# Side-chain requirements of a nanobody directed at CopZ

The target is the bacterial copper chaperone CopZ: MTDVTLKVEGMSCGHCKAAVEKALKGLPGVATVAVDLAAKEVVVRFDGTVTGIDAIKSAIDDAGYDVVS

The starting binder is a nanobody (VHH): EVQLVESGGGLVQAGGSLRLSCAASGFTVSSALMTWYRQAPGKEREWVAAITRRGRIDYADSVKGRFTISRDNSKNTVYLQMNSLKPEDTAVYYCNVQIWISSDDLEPYWGQGTQVTVSS

A model of the two together, with the target as the first chain:
């Protein structure tokens, strides 16, 4: 299991948090998702043999938010 | 009814190329996150490449520089161009889409898969 923290712009409300959580929870290999709106951070724990950081970045982009780091 | 049909797999020598197709019906490929996965015998399904609704493209590190994902909206089809193939790319390749059924429901759909076999 791998933990990453991503900086994400454009998440301003609870609906944004829920959308990102649902998008990431839907990915094979994702175990946990935590969104911190104040910090503009998304913390994801995932199985690196099934998925990776680039898959997570794609899912956040598809939800409509910008991954800065 | 959402359907994904993969094609283009086959047997190829190491160093060769194949182009996979994922023909979609029941939704528009430009309106969803389209993803390729693969599963080698005895292994878990592995994420390979994705193209987002906004046109962002990402690849797994193991295929970067060798594989190219694209889509053709006029044919409602997503492609995976696989170059410089290696025996370790041998797998069944699956097309995937995640579709919102309701505000709280995200439903995954998978194709039947297409076999890619790379001989040394």
């Amino acid at each position: 299991m791998t933990d990453v923290t991503l900086k994400v712009e454009g998440m301003s409300c609870g609906h944004c948090k829920a959308a990102v959580e649902k998008a990431l929870k839907g990915l094979p290999g994702v175990a946990t998702v935590a969104v911190d709106l104040a910090a503009k951070e998304v913390v994801v724990r995932f199985d690196g043999t099934v998925t990776g950081i680039d898959a997570i970045k794609s899912a956040i982009d598809d939800a409509g938010y910008d991954v800065v780091s | 009814e959402v359907q994904l049909v993969e094609s283009g797999g086959g047997l190829v020598q190491a160093g060769g190329s194949l182009r996979l197709s994922c023909a979609a019906s029941g939704f528009t490929v430009s309106s969803a996150l389209m993803t390729w996965y693969r599963q080698a015998p005895g292994k878990e399904r592995e994420w390979v490449a994705a193209i987002t609704r906004r046109g962002r493209i990402d690849y797994a590190d193991s295929v970067k520089g060798r594989f190219t994902i694209s889509r053709d909206n006029s044919k409602n089809t997503v492609y995976l161009q696989m170059n410089s193939l290696k025996p370790e790319d041998t797998a069944v390749y699956y097309c995937n889409v995640q579709i919102w059924i309701s505000s709280d429901d995200l439903e995954p759909y998978w194709g039947q898969g297409t076999q890619v076999t790379v001989s040394s």

Residues are numbered sequentially along each chain, not by an antibody scheme. The site spans two CopZ helices and their neighbouring loops. Nanobody CDR2 faces the acidic helix bearing Asp54, Asp61 and Asp62, CDR3 reaches Lys22 on the other helix, and the framework rests against target Pro28 and Val50. All structures and outcomes here are computed rather than measured, and real binding may differ.

## 1. Gln98Arg

Gln98Arg in CDR3 is predicted to be harmless but no improvement, so the starting design remains the incumbent, the best so far. Glutamine hydrogen-bonds to the backbone of target Gly26, whereas arginine bonds to that of Ala23 and lies against Ala23, Gly26 and Leu27. Contacts gained elsewhere in CDR3 may be offset by binder Trp110 leaving target Pro28.

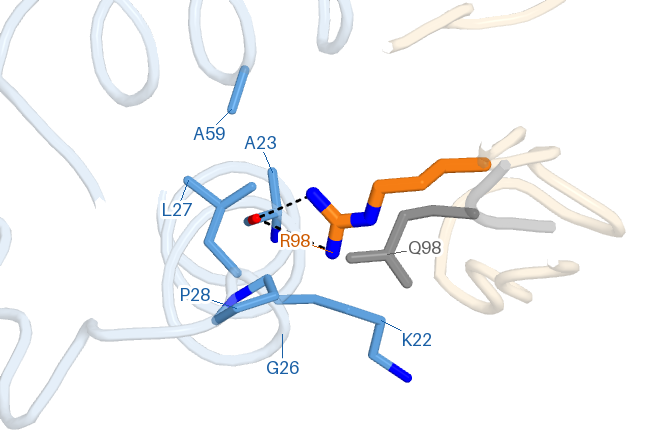
Gln98Arg near target Ala23, Gly26 and Leu27, with the old side chain gray, the new one orange and target residues blue. Here and below, any dashes link polar atoms that lie close in one sampled model; the text goes by what most predictions agree on, which may be fewer bonds.

## 2. Arg54Gln, Arg56Lys and Asp104Asn

This variant is predicted to bind far worse. In the incumbent, Arg54 forms salt bridges with target Asp61 and Asp66, Arg56 leans on Asp61, and Asp104 pairs with target Lys22. The variant cannot be placed reliably on CopZ. Lost charge pairing is a plausible cause, although no mutation is isolated.

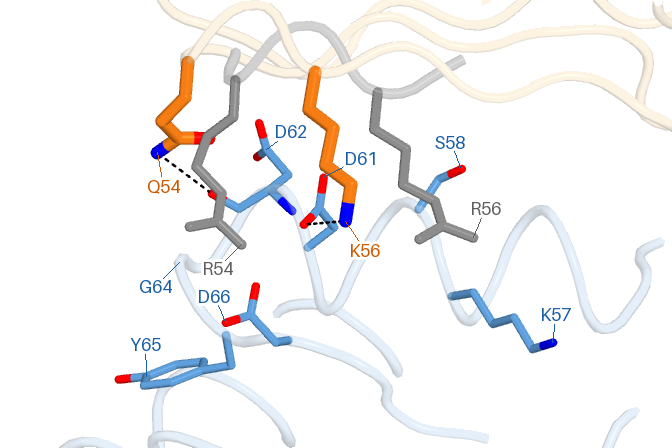
Arg54Gln and Arg56Lys near target Asp61 and Asp66.

## 3. Pro108Thr

Pro108Thr comes out ahead in the prediction and is carried forward. Neither residue at this CDR3 position touches CopZ consistently, so direct contacts do not explain the gain. Removing proline's backbone constraint might let the loop settle differently.

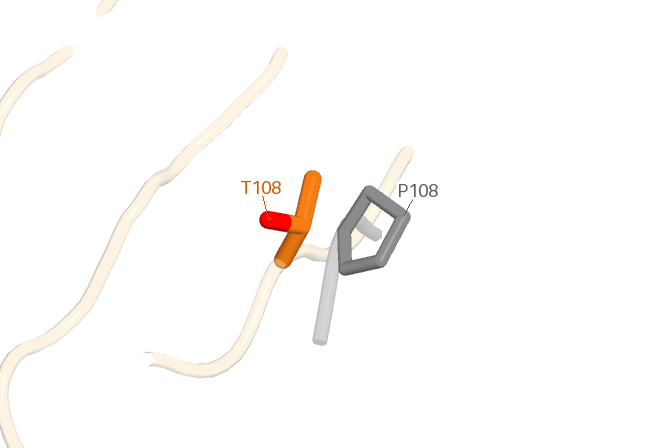
Pro108Thr, with no target residue near enough to draw.

## 4. Arg56His

Arg56His in CDR2 is predicted to destabilize the complex greatly. Histidine retains arginine's packing against target Asp61 and adds a hydrogen bond to it, so the contacts leave the loss unexplained.

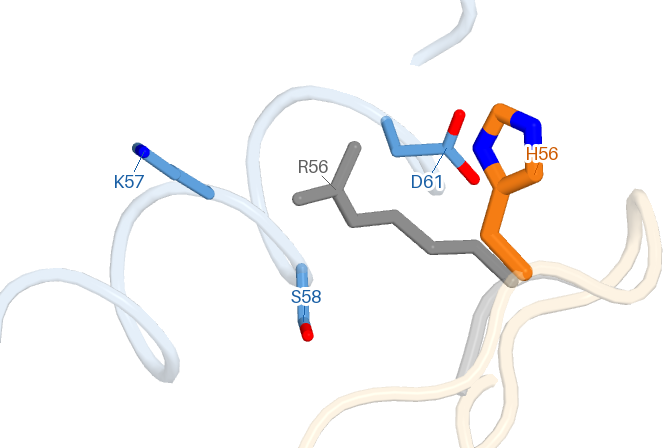
Arg56His beside target Lys57, Ser58 and Asp61.

## 5. Arg53Glu

With Arg53Glu, the nanobody is predicted to bind far more weakly. This CDR2 arginine holds target Asp62 through a salt bridge, packing and hydrogen bonds. Glutamate keeps only the bond made by its own backbone and brings a negative charge close to the aspartate, probably turning attraction into repulsion.

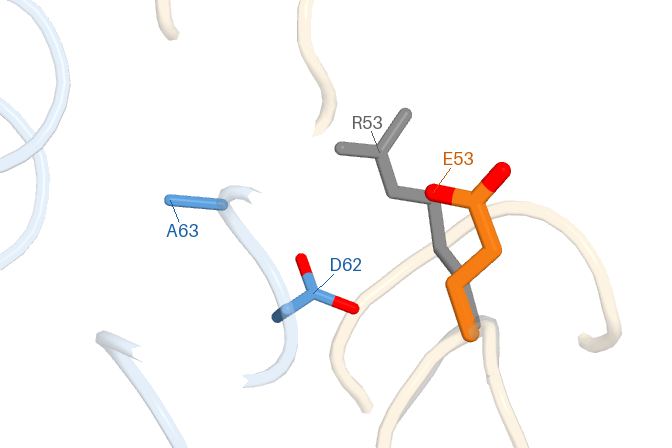
Arg53Glu beside target Asp62 and Ala63.

## 6. Leu33Tyr, Arg53His and Leu106Met

Together these mutations come out behind in the prediction. Leu33 in CDR1 packs against target Ala59 and Asp62, and tyrosine adds hydrogen bonds to Ser58 and the Ala59 backbone. Methionine extends the packing of binder position 106 from target Lys22 to Ala23. Binder His53 still hydrogen-bonds to target Asp62 but lacks the salt bridge, a loss that may outweigh the additions.

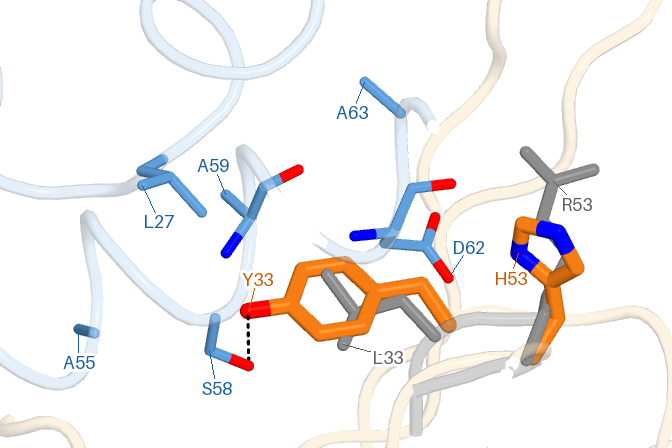
Leu33Tyr and Arg53His near target Ser58, Ala59 and Asp62.

## 7. Ala32Leu, Leu33Glu and Arg53Gln

This combination is predicted to be very harmful. All three original residues border target Asp62, Ala32 only marginally, and the variant has no dependable binding mode. Adding an acid while removing a base probably suits this acidic patch poorly.

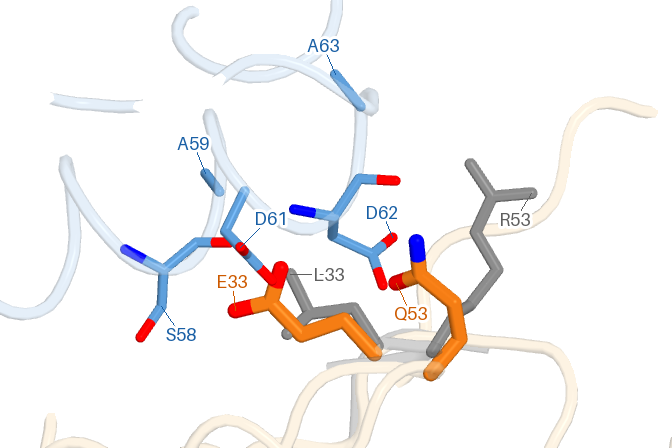
Arg53Gln and Leu33Glu, superimposed on the earlier design's pose, near target Ala59 and Asp62.

## 8. Leu33Thr, Thr52Ala and Asp105Leu

The variant falls far behind in the prediction. In the incumbent, Leu33 covers target Ala59 and Asp62, Thr52 fits against target Ser58, Asp61 and Asp62 while hydrogen-bonding to Asp61, and Asp105 grazes target Lys22. No convincing complex emerges after mutation. The smaller side chains at 33 and 52 may leave the helix poorly supported, but the individual effects cannot be separated.

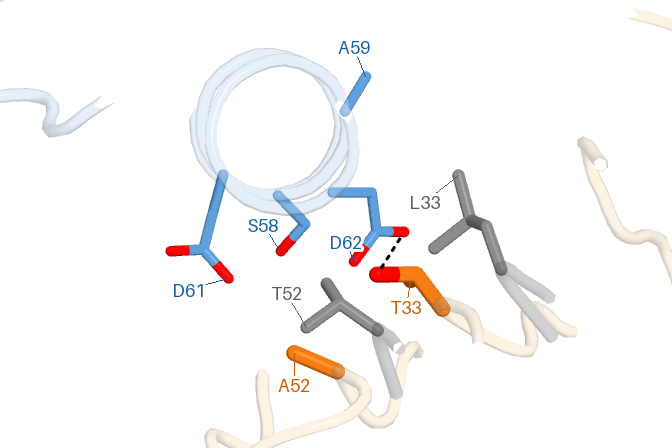
Leu33Thr and Thr52Ala near target Ser58, Ala59, Asp61 and Asp62.

## 9. Arg53Leu

Arg53Leu is predicted to bind far worse. Leucine's side chain can supply neither arginine's salt bridge nor its hydrogen bonding to target Asp62, and the nanobody's placement becomes uncertain. Because leucine is uncharged, merely avoiding repulsion here appears insufficient.

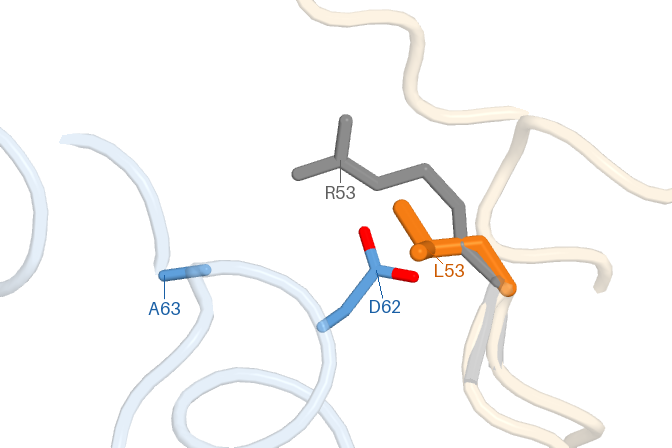
Arg53Leu beside target Asp62 and Ala63.

## 10. Asp58Tyr

Asp58Tyr in CDR2 is predicted to stabilize the complex and joins Pro108Thr in the incumbent. The aspartate hydrogen-bonds to target Ser58 but sits against the like-charged Asp54. Tyrosine instead lies along target Asp54, Lys57, Ser58 and Asp61, and binder Arg56 gains a salt bridge to that same Asp61. Relief of repulsion and broader packing probably both contribute.

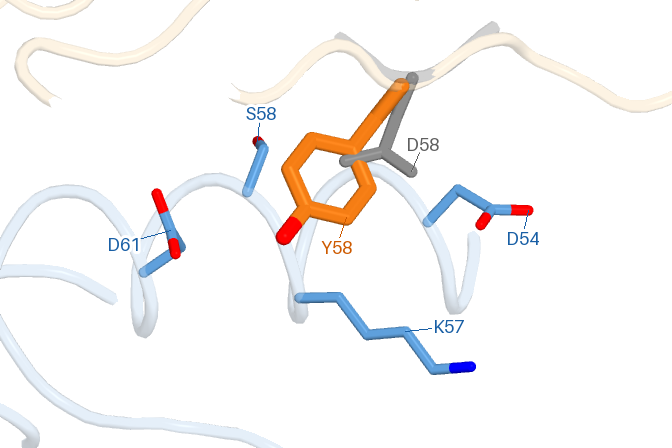
Asp58Tyr beside target Asp54, Lys57, Ser58 and Asp61.

## 11. Gln98Arg, Ser103Phe and Leu106Tyr

This CDR3 variant is predicted to bind more tightly, and all three mutations are retained. Where their predecessors make only glancing contact, Arg98 hydrogen-bonds to the backbone of target Ala23 and Phe103 rests on target His15. Tyr106 keeps leucine's packing against target Lys22 and also bonds to its backbone.

Nearby, binder Trp100 trades contacts with target Ala19 and Lys22 for a hydrogen bond to Asp62, while binder Asp105 pairs with Lys22. The gain may reflect this collective refitting, since Gln98Arg alone is neutral in the starting design.

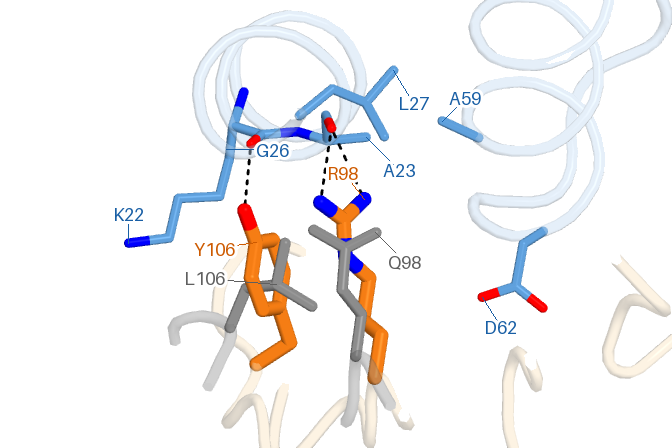
Gln98Arg and Leu106Tyr near target Lys22, Ala23 and Gly26.

## 12. Arg98Met

Arg98Met is predicted to be harmful. Methionine only brushes target Ala23 and cannot reproduce arginine's hydrogen bond to its backbone. New contacts from binder Tyr106 and Trp110 apparently do not compensate. Set beside variant 1, this suggests that position 98 benefits from a backbone hydrogen bond, which glutamine also supplies in the starting design.

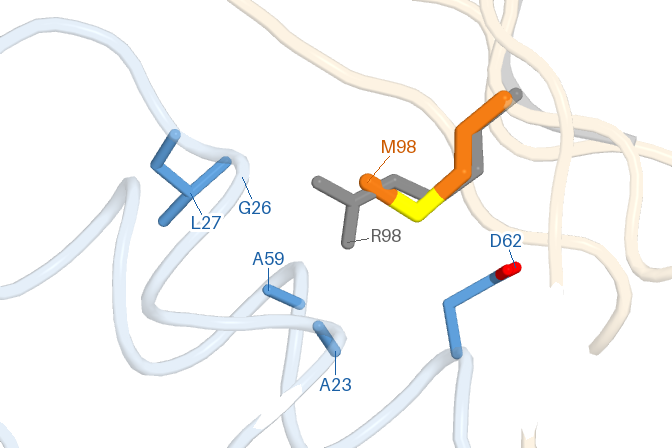
Arg98Met near target Ala23, Gly26 and Leu27.

## 13. Arg56Ser

Arg56Ser comes out about level in the prediction, and the incumbent stands. Salt bridges to target Asp61 and Asp66 give way to hydrogen bonds to Asp61 from binder Ser56 and Tyr58. Positive charge thus seems dispensable here, and the earlier histidine result may reflect its shape or the different surrounding sequence.

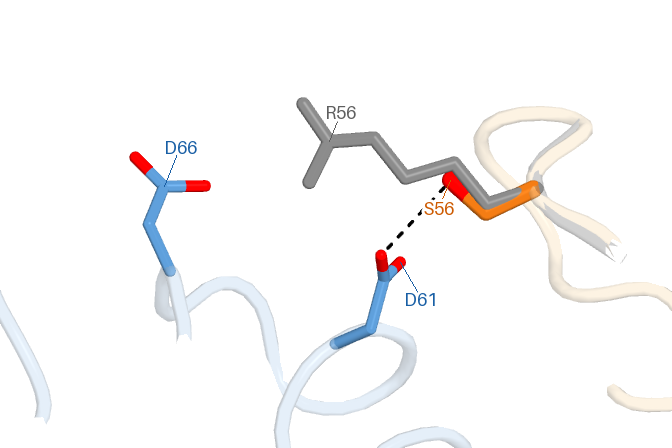
Arg56Ser beside target Asp61 and Asp66.

## 14. Arg53Asn

The Arg53Asn variant is predicted to bind more weakly. Asparagine still packs against target Asp62 and hydrogen-bonds to it, but the salt bridge disappears, as does the contact from binder Thr52. A neutral polar group seems only a partial substitute for arginine.

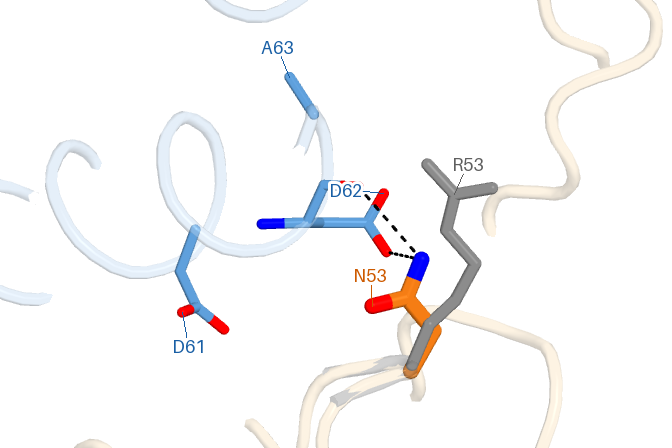
Arg53Asn near target Asp61, Asp62 and Ala63.

## 15. Arg54Leu, Tyr59Phe and Asp104Glu

These mutations are jointly predicted to destabilize the complex. Leucine forfeits arginine's salt bridges to target Asp61 and Asp66 and its bonds to the Asp61 and Tyr65 backbones, and binder Thr52 and Arg53 also lose contacts. This probably outweighs the new hydrogen bonds from the binder's Phe59 backbone to target Asp54 and from its Glu104 to target His15.

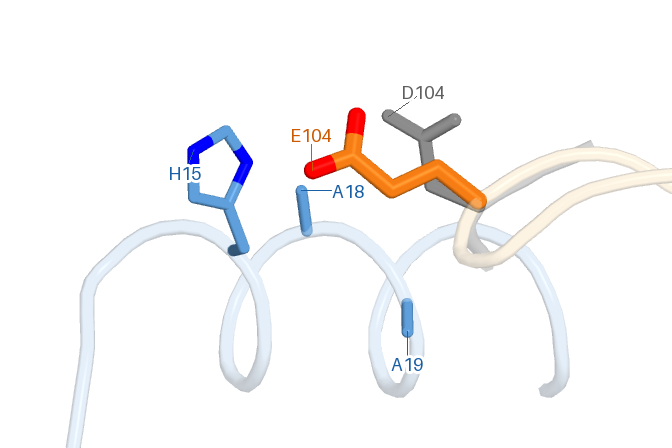
Asp104Glu near target His15, Ala18 and Ala19.

## 16. Phe103Ser

The reversion Phe103Ser is predicted to be harmless, leaving the incumbent unchanged. Serine gives up the packing against target His15 and scarcely reaches Ala19. The gain in variant 11 therefore probably owes more to binder Arg98 and Tyr106 than to Phe103.

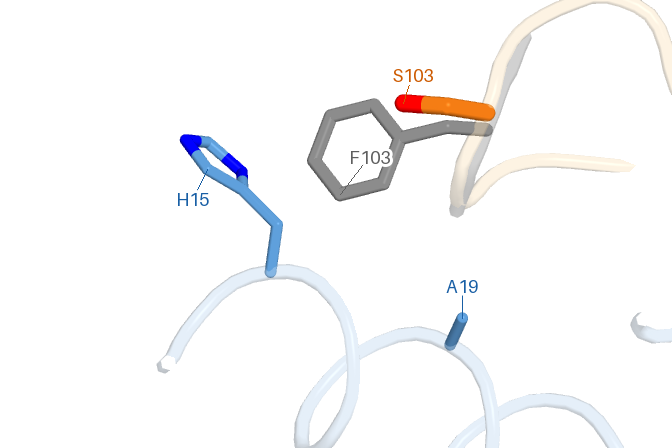
Phe103Ser near target His15 and Ala19.

## What the predictions favor

The best design overall is variant 11, which carries Asp58Tyr, Gln98Arg, Ser103Phe, Leu106Tyr and Pro108Thr. Its interface is modelled with confidence, and it is predicted to bind far better than the starting nanobody.

Its sequence is: EVQLVESGGGLVQAGGSLRLSCAASGFTVSSALMTWYRQAPGKEREWVAAITRRGRIYYADSVKGRFTISRDNSKNTVYLQMNSLKPEDTAVYYCNVRIWISFDDYETYWGQGTQVTVSS

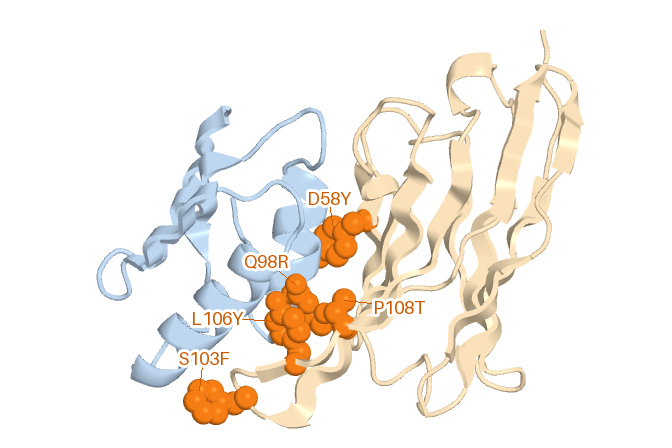
The final complex, with CopZ pale blue, the nanobody pale orange and side chains that differ from the start as orange spheres.

Against the acidic patch formed by target Asp61, Asp62 and Asp66, the predictions favor a positively charged CDR2. The evidence is strongest for binder Arg53. Support for Arg54, and for the close packing of Leu33 and Thr52, comes only from combined mutations. Binder position 58 does better with an uncharged aromatic side chain than with an acid next to target Asp54.

On the other helix, the predictions favor CDR3 side chains that both pack and hydrogen-bond to the target backbone, as Arg98 and Tyr106 do at Ala23 and Lys22. Binder Thr108 is preferred to proline without steady contact, and positions 56 and 103 tolerate serine. The changes to avoid are acids facing the target's aspartates, replacement of Arg53, and histidine at 56, at least in the background tested.